# Fitting a nanobody to ribosomal protein L7Ae

The surface this nanobody covers on Clostridium ribosomal protein L7Ae spans a helix, the extended stretch that follows it, and part of the C-terminal helix.

Target sequence: MNNKFYNFLNITRKSGNVLIGYNKCEDAIKHGKMKLVMMTEDLSQNSKDKFTKYCYDRDITIIRDMDKEELNAYLCSKEIKIIGITDENMSNKLLDLWRTTNN

Starting nanobody: QVQLVESGGGVVQTGDSLMLSCTVSGHSSSPEVMGWFRQTPRKQREFVAAIGWFDGKTIYGNSVKGRFTVSRDNAKNMVYLRMNSLKPEDTAVYFCAVQGGVISRNGDPELYEYWGQGTQVTVSS

Computed backbone of the complex, before any changes:
């Protein structure tokens, strides 16, 4: 359980810097607004491959193994599979928290 | 499980070329990003180069850009590092690594999940 990561993710969401869902994330990546993408482990392989390529080509970090139940519990949702972070500073902090807790 | 084995290290002279290879085995599918790092006695691993599976796009650390070339053979799950115009400053243990749940062009070693044992490269002046 990565409480520091999810607590900050919720702060990031409340500040208006989280995009939710496939279409919004795809659009933001293509228009250069995305700084970090996170997807759950149960997203389809085709969608994982597509977003991984989009992010890698554009120097956007992507986390691909989020636990669906944890993510949805902290975001008070049931069906979120992919989110994106559009603020550079908040993206950097989220990635730092992910790395230090999951290492 | 997943194992990475580097080969091709050795002792060479300033200005020489050397090619390292790394074999990835035990992975359930081809690794999506393969990279090279190096470490001197200062203990910090330095990013050298990486190559992506999807289209072979490459990224180089500033200290090796223009001199080193990374490439891969997807069918064999191998990555190569061709090092040209070697300098004494290139002396290090070179590690092959692959990313896992986090995929990034960022050269942060904490983003790499699997690591080889390393191969020594020594460049004499």
């Amino acid at each position: 359980m990565n409480n520091k990561f999810y607590n900050f993710l919720n702060i990031t969401r409340k500040s208006g810097n989280v995009l939710i869902g496939y279409n919004k994330c795809e659009d933001a990546i293509k228009h250069g607004k995305m700084k970090l993408v996170m997807m759950t482990e149960d997203l389809s392989q085709n969608s994982k491959d597509k977003f991984t390529k989009y992010c890698y080509d554009r120097d956007i970090t992507i986390i691909r193994d989020m636990d669906k139940e944890e993510l949805n519990a902290y975001l008070c949702s049931k069906e979120i599979k992919i989110i994106g972070i559009t603020d550079e500073n908040m993206s950097n902090k989220l990635l730092d928290l992910w790395r230090t807790t999951n290492n | 499980q997943v194992q990475l084995v580097e080969s091709g290290g050795g002792v060479v002279q300033t200005g020489d070329s050397l090619m390292l290879s790394c074999t990835v085995s035990g992975h359930s599918s081809s690794p999506e990003v393969m990279g090279w790092f190096r470490q001197t006695p200062r203990k910090q691993r330095e990013f050298v180069a990486a190559i992506g599976w999807f289209d072979g796009k490459t990224i180089y650390g500033n200290s090796v850009k223009g001199r080193f070339t990374v490439s891969r053979d997807n069918a064999k799950n191998m990555v190569y590092l061709r090092m040209n115009s070697l300098k004494p400053e290139d002396t290090a243990v070179y590690f092959c690594a692959v990313q896992g749940g986090v995929i990034s062009r960022n050269g942060d070693p904490e983003l790499y999940e699997y690591w080889g044992q390393g191969t020594q490269v020594t460049v004499s002046s």

All structures and outcomes here are computed, and none is confirmed by experiment. Numbering is sequential along each chain, with no antibody scheme. Residues belong to the binder unless marked as the target's. Each candidate is made from the best design so far, the incumbent, and compared with it.

## W53→R

Is the predicted effect of W53→R on affinity positive, negative, or null? Positive, and the change is kept. The CDR2 tryptophan makes no consistent contact, whereas arginine forms a salt bridge with target D49. This charge pairing probably outweighs the loss of G100's backbone hydrogen bond to target R64 and L111's packing on target R99.

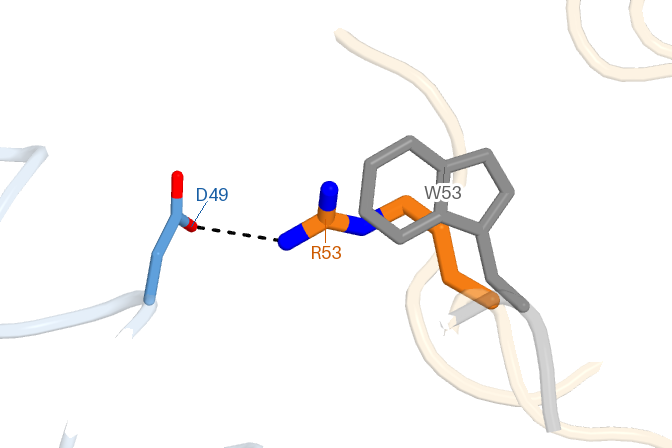
W53→R beside target D49, with the old side chain gray, the new one orange and target residues blue. Each close-up shows one of several predicted models, with close polar atoms joined by dashes; a bond that most other predictions lack is treated as absent in the text.

## I51→D and I59→T

Is the candidate with I51→D and I59→T worth pursuing for predicted binding? Not for binding: it is about level, so the incumbent stays. Both CDR2 isoleucines only graze target Y56. D51 does likewise and T59 loses touch, while L111 regains target R99. Such marginal contacts seem to leave little at stake.

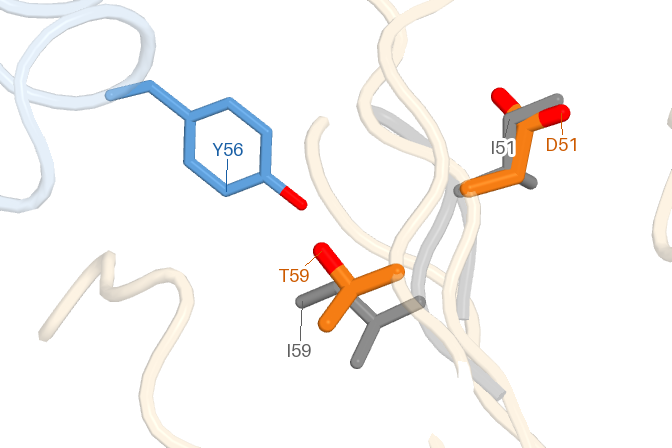
I51→D and I59→T with target Y56.

## G52→Y and S104→T

In predicted binding, is G52→Y with S104→T an improvement or a regression? A large regression. In CDR2, Y52 lies against target Y56, which glycine only brushes, but V33 loses that ring. In CDR3, T104 gives up serine's hydrogen bond and packing with target T61, and I103 no longer packs against target I62. Either change could be responsible.

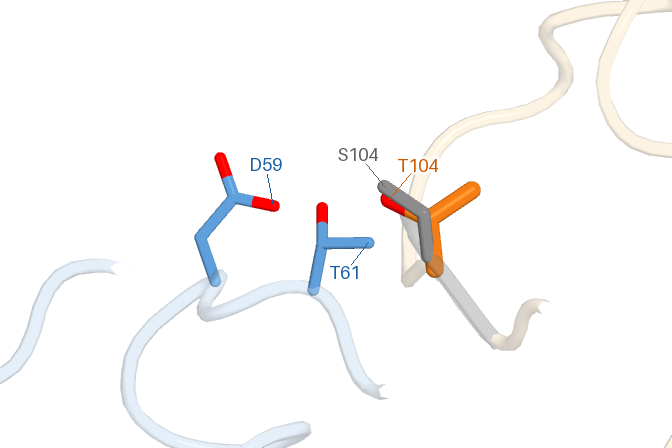
S104→T with target D59 and T61.

## G52→F

What does G52→F do to predicted affinity? It lowers it. Phenylalanine also rests on target Y56, and no other contact is lost, so the contacts do not explain the decline. An aromatic ring may simply be too bulky here.

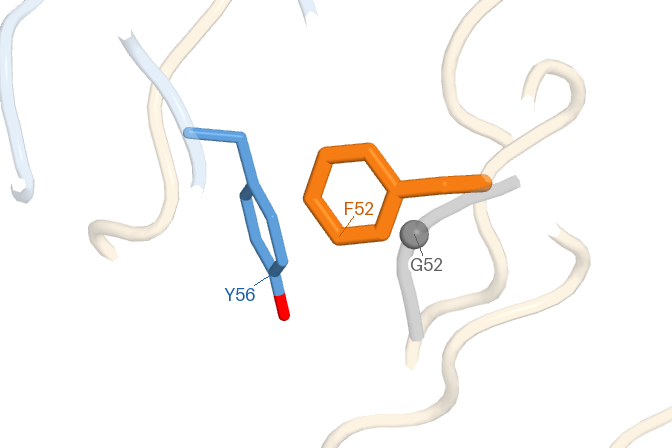
G52→F with target Y56.

## G100→Q and I103→V

Do G100→Q and I103→V merit pursuit? Yes, predicted binding improves, and both CDR3 changes carry forward. Q100 restores the backbone hydrogen bond to target R64. V103 retains isoleucine's backbone pairing with target I62 and its packing on target I62 and R64, and adds target T52. L111 returns to target R99, although E113 nears the like-charged target D65. The loop may sit more snugly, but neither change can be credited alone.

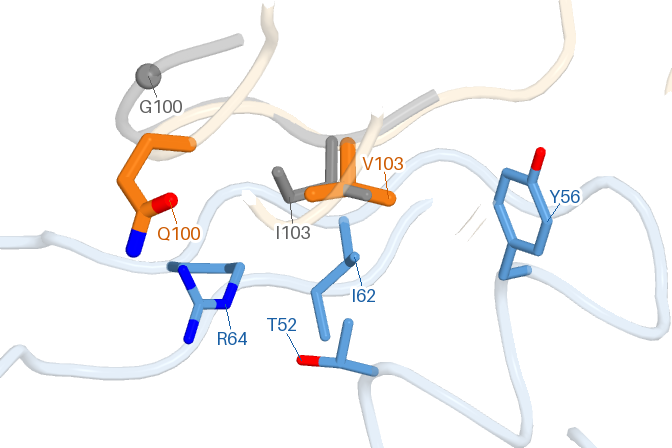
G100→Q and I103→V with target T52, Y56, I62 and R64.

## S28→T

Does S28→T improve on the incumbent or fall behind it? Neither: predicted binding is on par, and serine stays. This CDR1 position makes no lasting contact with either residue, so the extra methyl group has no target surface to meet.

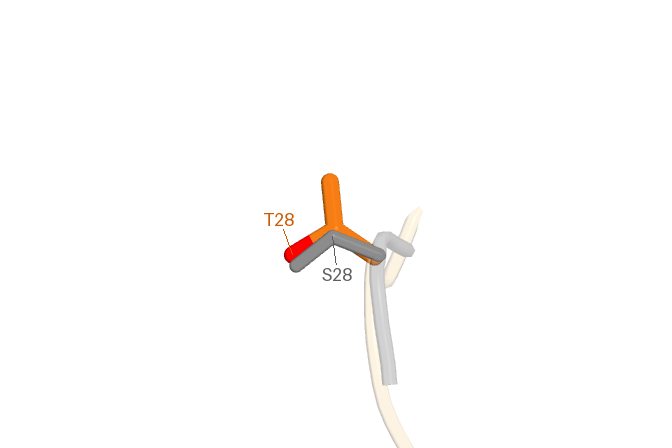
S28→T, with no target residue near enough to draw.

## F54→Y and N106→F

Is the predicted effect of F54→Y with N106→F positive, negative, or null? Strongly negative. In CDR2, Y54 hydrogen-bonds to target D49 but loses phenylalanine's packing on target K53. In CDR3, N106 only skims target D59, whereas F106 settles against target Y56. Meanwhile V33 leaves that ring, and V103 leaves target T52 and R64. The new contacts appear to displace more useful ones.

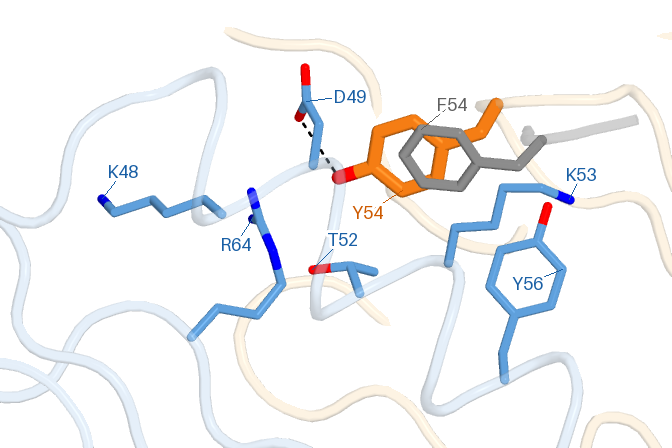
F54→Y with target K48, D49, T52, K53, Y56 and R64.

## G101→E

Is G101→E worth pursuing? No, it is predicted to bind worse. This CDR3 position still pairs its backbone with target R64, but the carboxylate gains no partner, and L111 loses target L95. An acid plausibly sits poorly so near target D65.

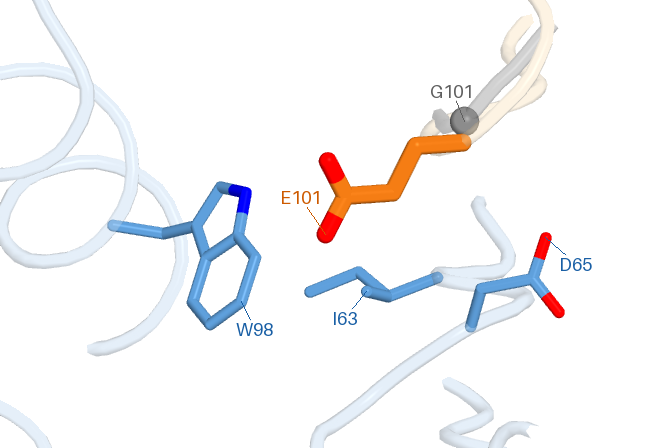
G101→E with target I63, D65 and W98.

## G52→T and G101→S

Is G52→T with G101→S a predicted improvement or regression? An improvement, and it becomes the incumbent. T52 packs against target Y56, replacing glycine's backbone hydrogen bond to it. S101 preserves the backbone pairing with target R64 and adds a hydrogen bond to target D65.

F54 trades target D49 for target Y56, R53 nears the like-charged target R64, R105 loses its bond to the target Y56 backbone, and D108 loses its salt bridge with target R99. Small side chains may add contact at 52 and 101 without crowding, though their shares cannot be separated.

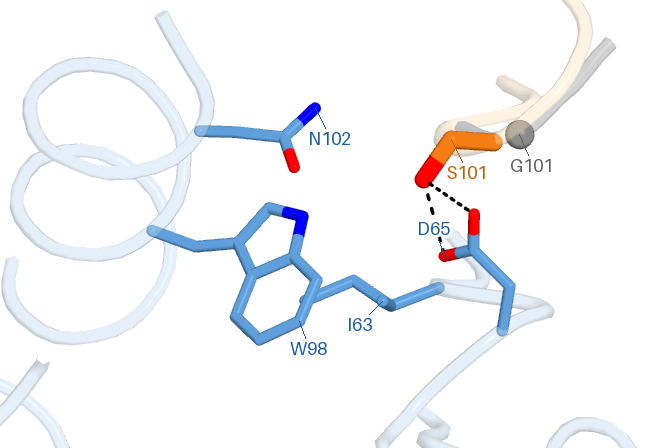
G101→S with target I63, D65, W98 and N102.

## S104→A and L111→V

How do S104→A and L111→V affect predicted affinity? Negatively. Alanine still touches target T61 but lacks the hydroxyl to hydrogen-bond with it. Farther along CDR3, leucine lies against target L95 and R99, while the shorter valine scarcely reaches the latter. Both losses could contribute.

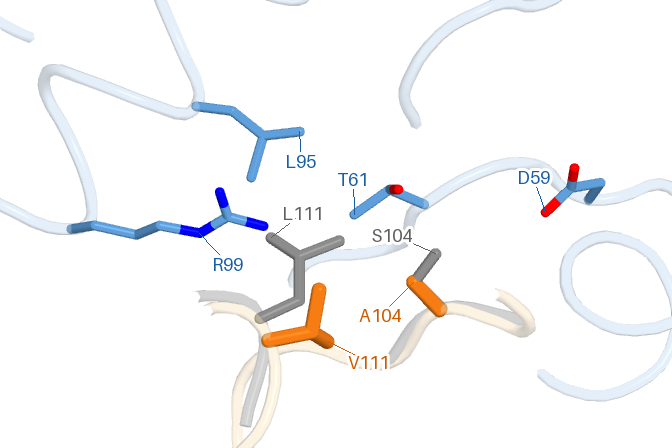
S104→A and L111→V with target D59, T61, L95 and R99.

## S101→G and S104→Y

Is the candidate with S101→G and S104→Y worth taking further? No, its predicted binding is far worse. Glycine keeps the backbone pairing but drops the hydrogen bond to target D65. Tyrosine spreads over target D59, I60 and T61, exchanging the bond to target T61 for one to the target D59 backbone. L111 also leaves target L95. The broader contact seems a poor substitute for the serines' bonds.

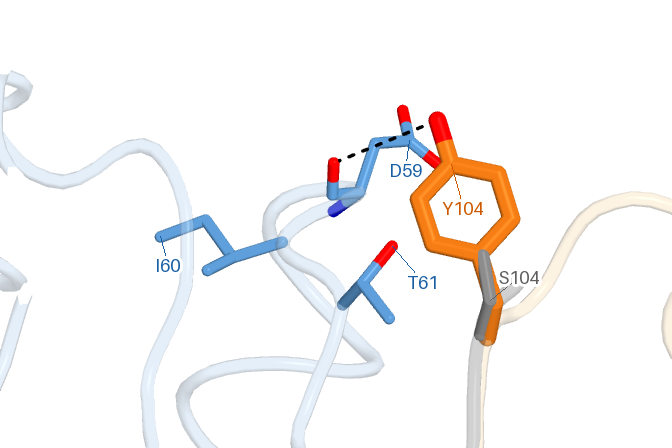
S104→Y with target D59, I60 and T61.

## D55→F and N106→R

Do D55→F and N106→R advance predicted binding or set it back? They set it far back. In the incumbent, D55 of CDR2 forms a salt bridge with target K53 despite the nearby acid of target D57, and N106 is peripheral. The candidate has no reliably modelled placement, so its contacts cannot be read. Removing the salt bridge is one possible cause.

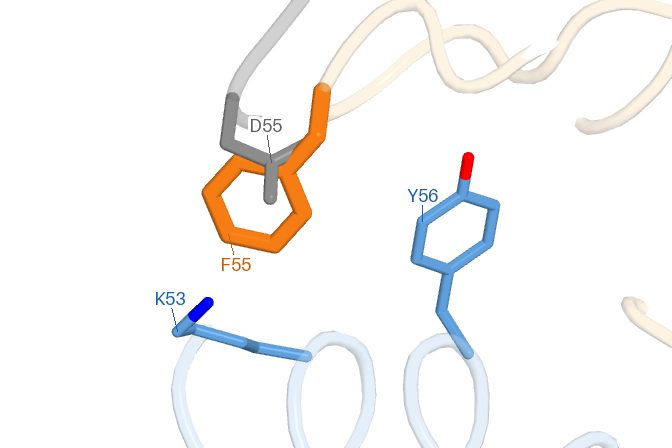
D55→F with target K53 and Y56.

## Q100→W

Is the predicted effect of Q100→W positive, negative, or null? Essentially null, and glutamine stays. Both residues make the backbone hydrogen bond to target R64, which suggests that main-chain placement matters more here than the side chain.

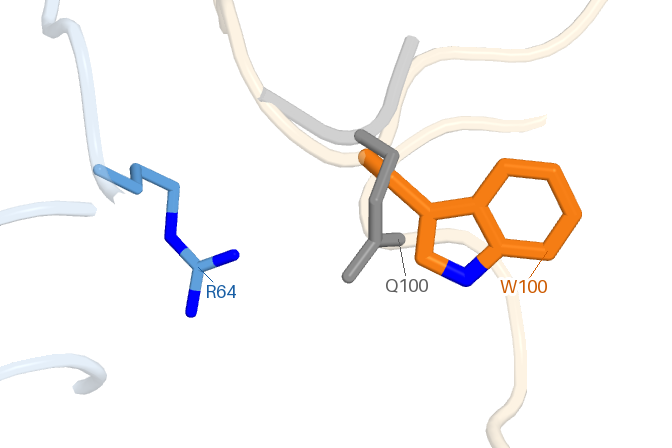
Q100→W with target R64.

## S101→M and R105→P

Is S101→M with R105→P worth pursuing? No, predicted binding weakens. Methionine packs against target D65 and W98 but gives up serine's hydrogen bond. Proline retains contact with target Y56 and adds target D59, yet loses arginine's bond to the target D57 backbone. Q100 also loses target R64, and V103 loses target T52 and R64, hinting that CDR3 sits less well.

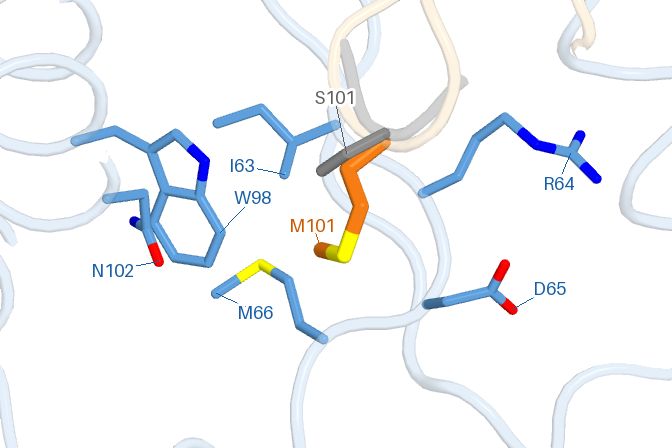
S101→M with target I63, R64, D65, M66, W98 and N102.

## V33→M

Against the incumbent, is V33→M a predicted improvement or regression? A regression. Both CDR1 side chains touch target Y56, but with methionine V103 no longer does. K57 also approaches the like-charged target K53, though R105 gains a bond to the target Y56 backbone. The longer side chain may disturb the cluster around the ring.

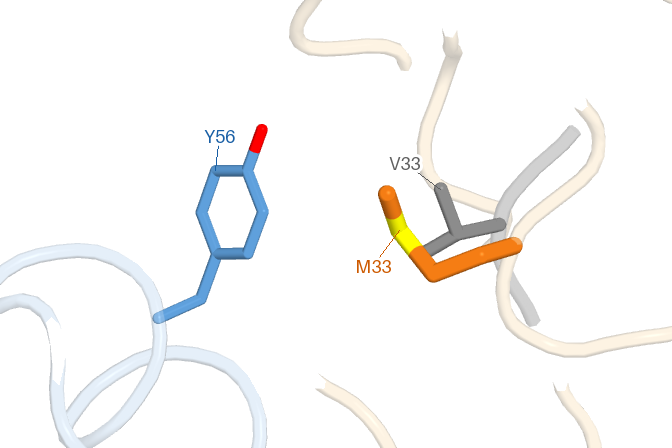
V33→M with target Y56.

## E32→R

Which way does E32→R move predicted affinity? Sharply down. This CDR1 glutamate packs against target R64 and forms a salt bridge with it, despite lying near target D49. Arginine puts positive charge beside positive charge. The binder shifts, R53 loses its salt bridge with target D49, and I59 leaves target Y56. The charge reversal probably dislodges an anchor.

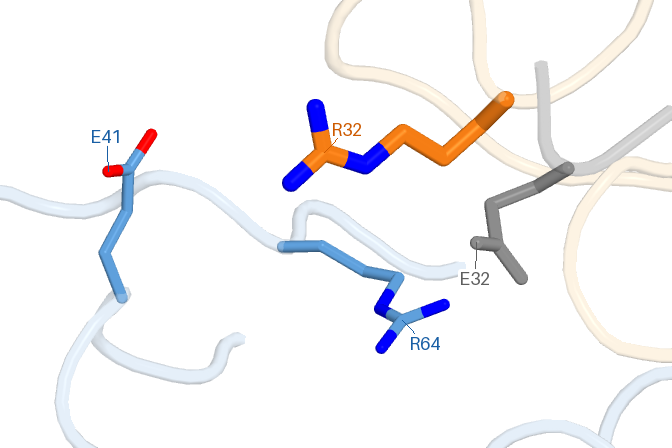
E32→R with target E41 and R64.

## F54→P and S101→Q

Do F54→P and S101→Q deserve pursuit? No, predicted binding is much poorer. Proline forfeits phenylalanine's packing on target T52, K53 and Y56. Glutamine keeps the backbone pairing, bonds to the backbone of target R64 and D65, and packs against target R64 and W98. However, V103 loses target T52 and R64. Losing the aromatic ring is a plausible cause, but glutamine may share the blame.

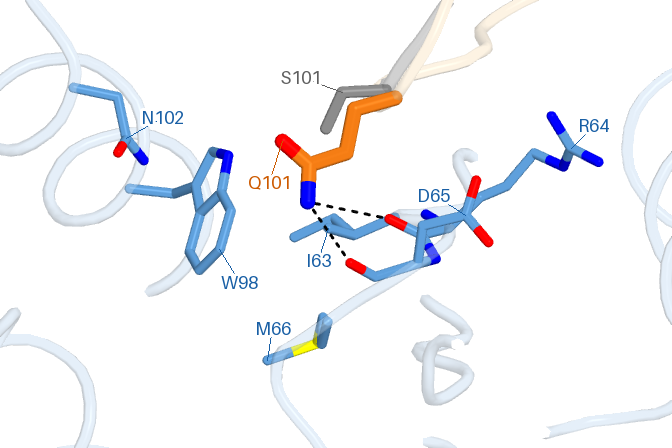
S101→Q with target I63, R64, D65, M66, W98 and N102.

## S101→K and V102→I

Is S101→K with V102→I a step forward or back in predicted binding? A large step back, with the binder docked differently. K101 abandons target R64 and D65, forming a salt bridge with target D59 and pairing its backbone with target I62. V102 only brushes the target, whereas I102 packs against target Y56, I62 and R64. CDR3 appears to slip out of register, and the new contacts do not compensate.

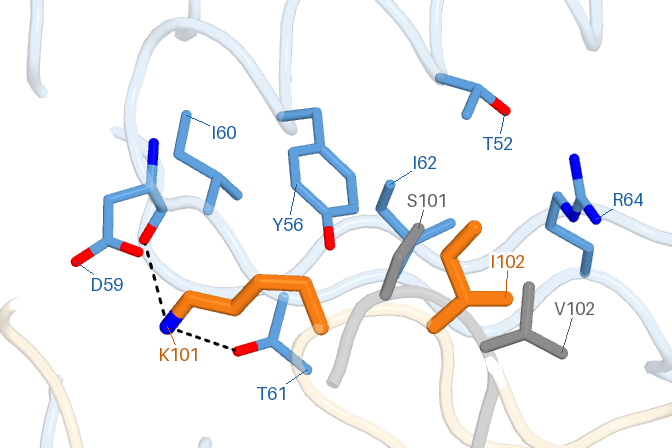
S101→K and V102→I with target T52, Y56, D59, I60, T61, I62 and R64, with the old binder overlaid on the new pose.

## What this target wants

The best design carries G52→T, W53→R, G100→Q, G101→S and I103→V. It is predicted to bind far better than the start, with a confidently modelled interface.

Final nanobody: QVQLVESGGGVVQTGDSLMLSCTVSGHSSSPEVMGWFRQTPRKQREFVAAITRFDGKTIYGNSVKGRFTVSRDNAKNMVYLRMNSLKPEDTAVYFCAVQQSVVSRNGDPELYEYWGQGTQVTVSS

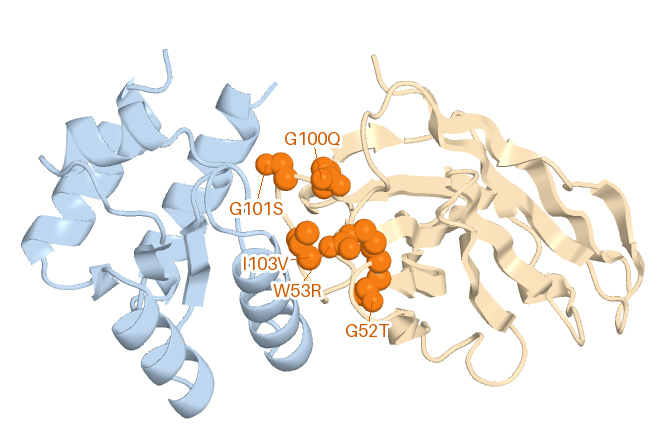
The whole final complex, with the target pale blue, the binder pale orange and side chains that differ from the start as orange spheres.

The predictions favor a CDR3 whose backbone pairs with target R64 and I62 through positions 101 and 103. They favor serines at 101 and 104 to hydrogen-bond with target D65 and T61, a compact hydrophobic residue at 103, and leucine at 111 to reach target L95 and R99. Around target Y56, they favor the modestly sized V33 and T52, with F54 lying across the helix. Several of these preferences rest on paired changes and remain tentative.

Charges are best matched: an acid at 32 for target R64, arginine at 53 for target D49 and, less certainly, an acid at 55 for target K53. Positions 28, 51, 59 and 100 tolerate the replacements tried.

The predictions argue against positive charge at 32, aromatics at 52, methionine at 33 and long or acidic side chains at 101. They also disfavor new contacts that come at the expense of the existing fit around target Y56 and R64.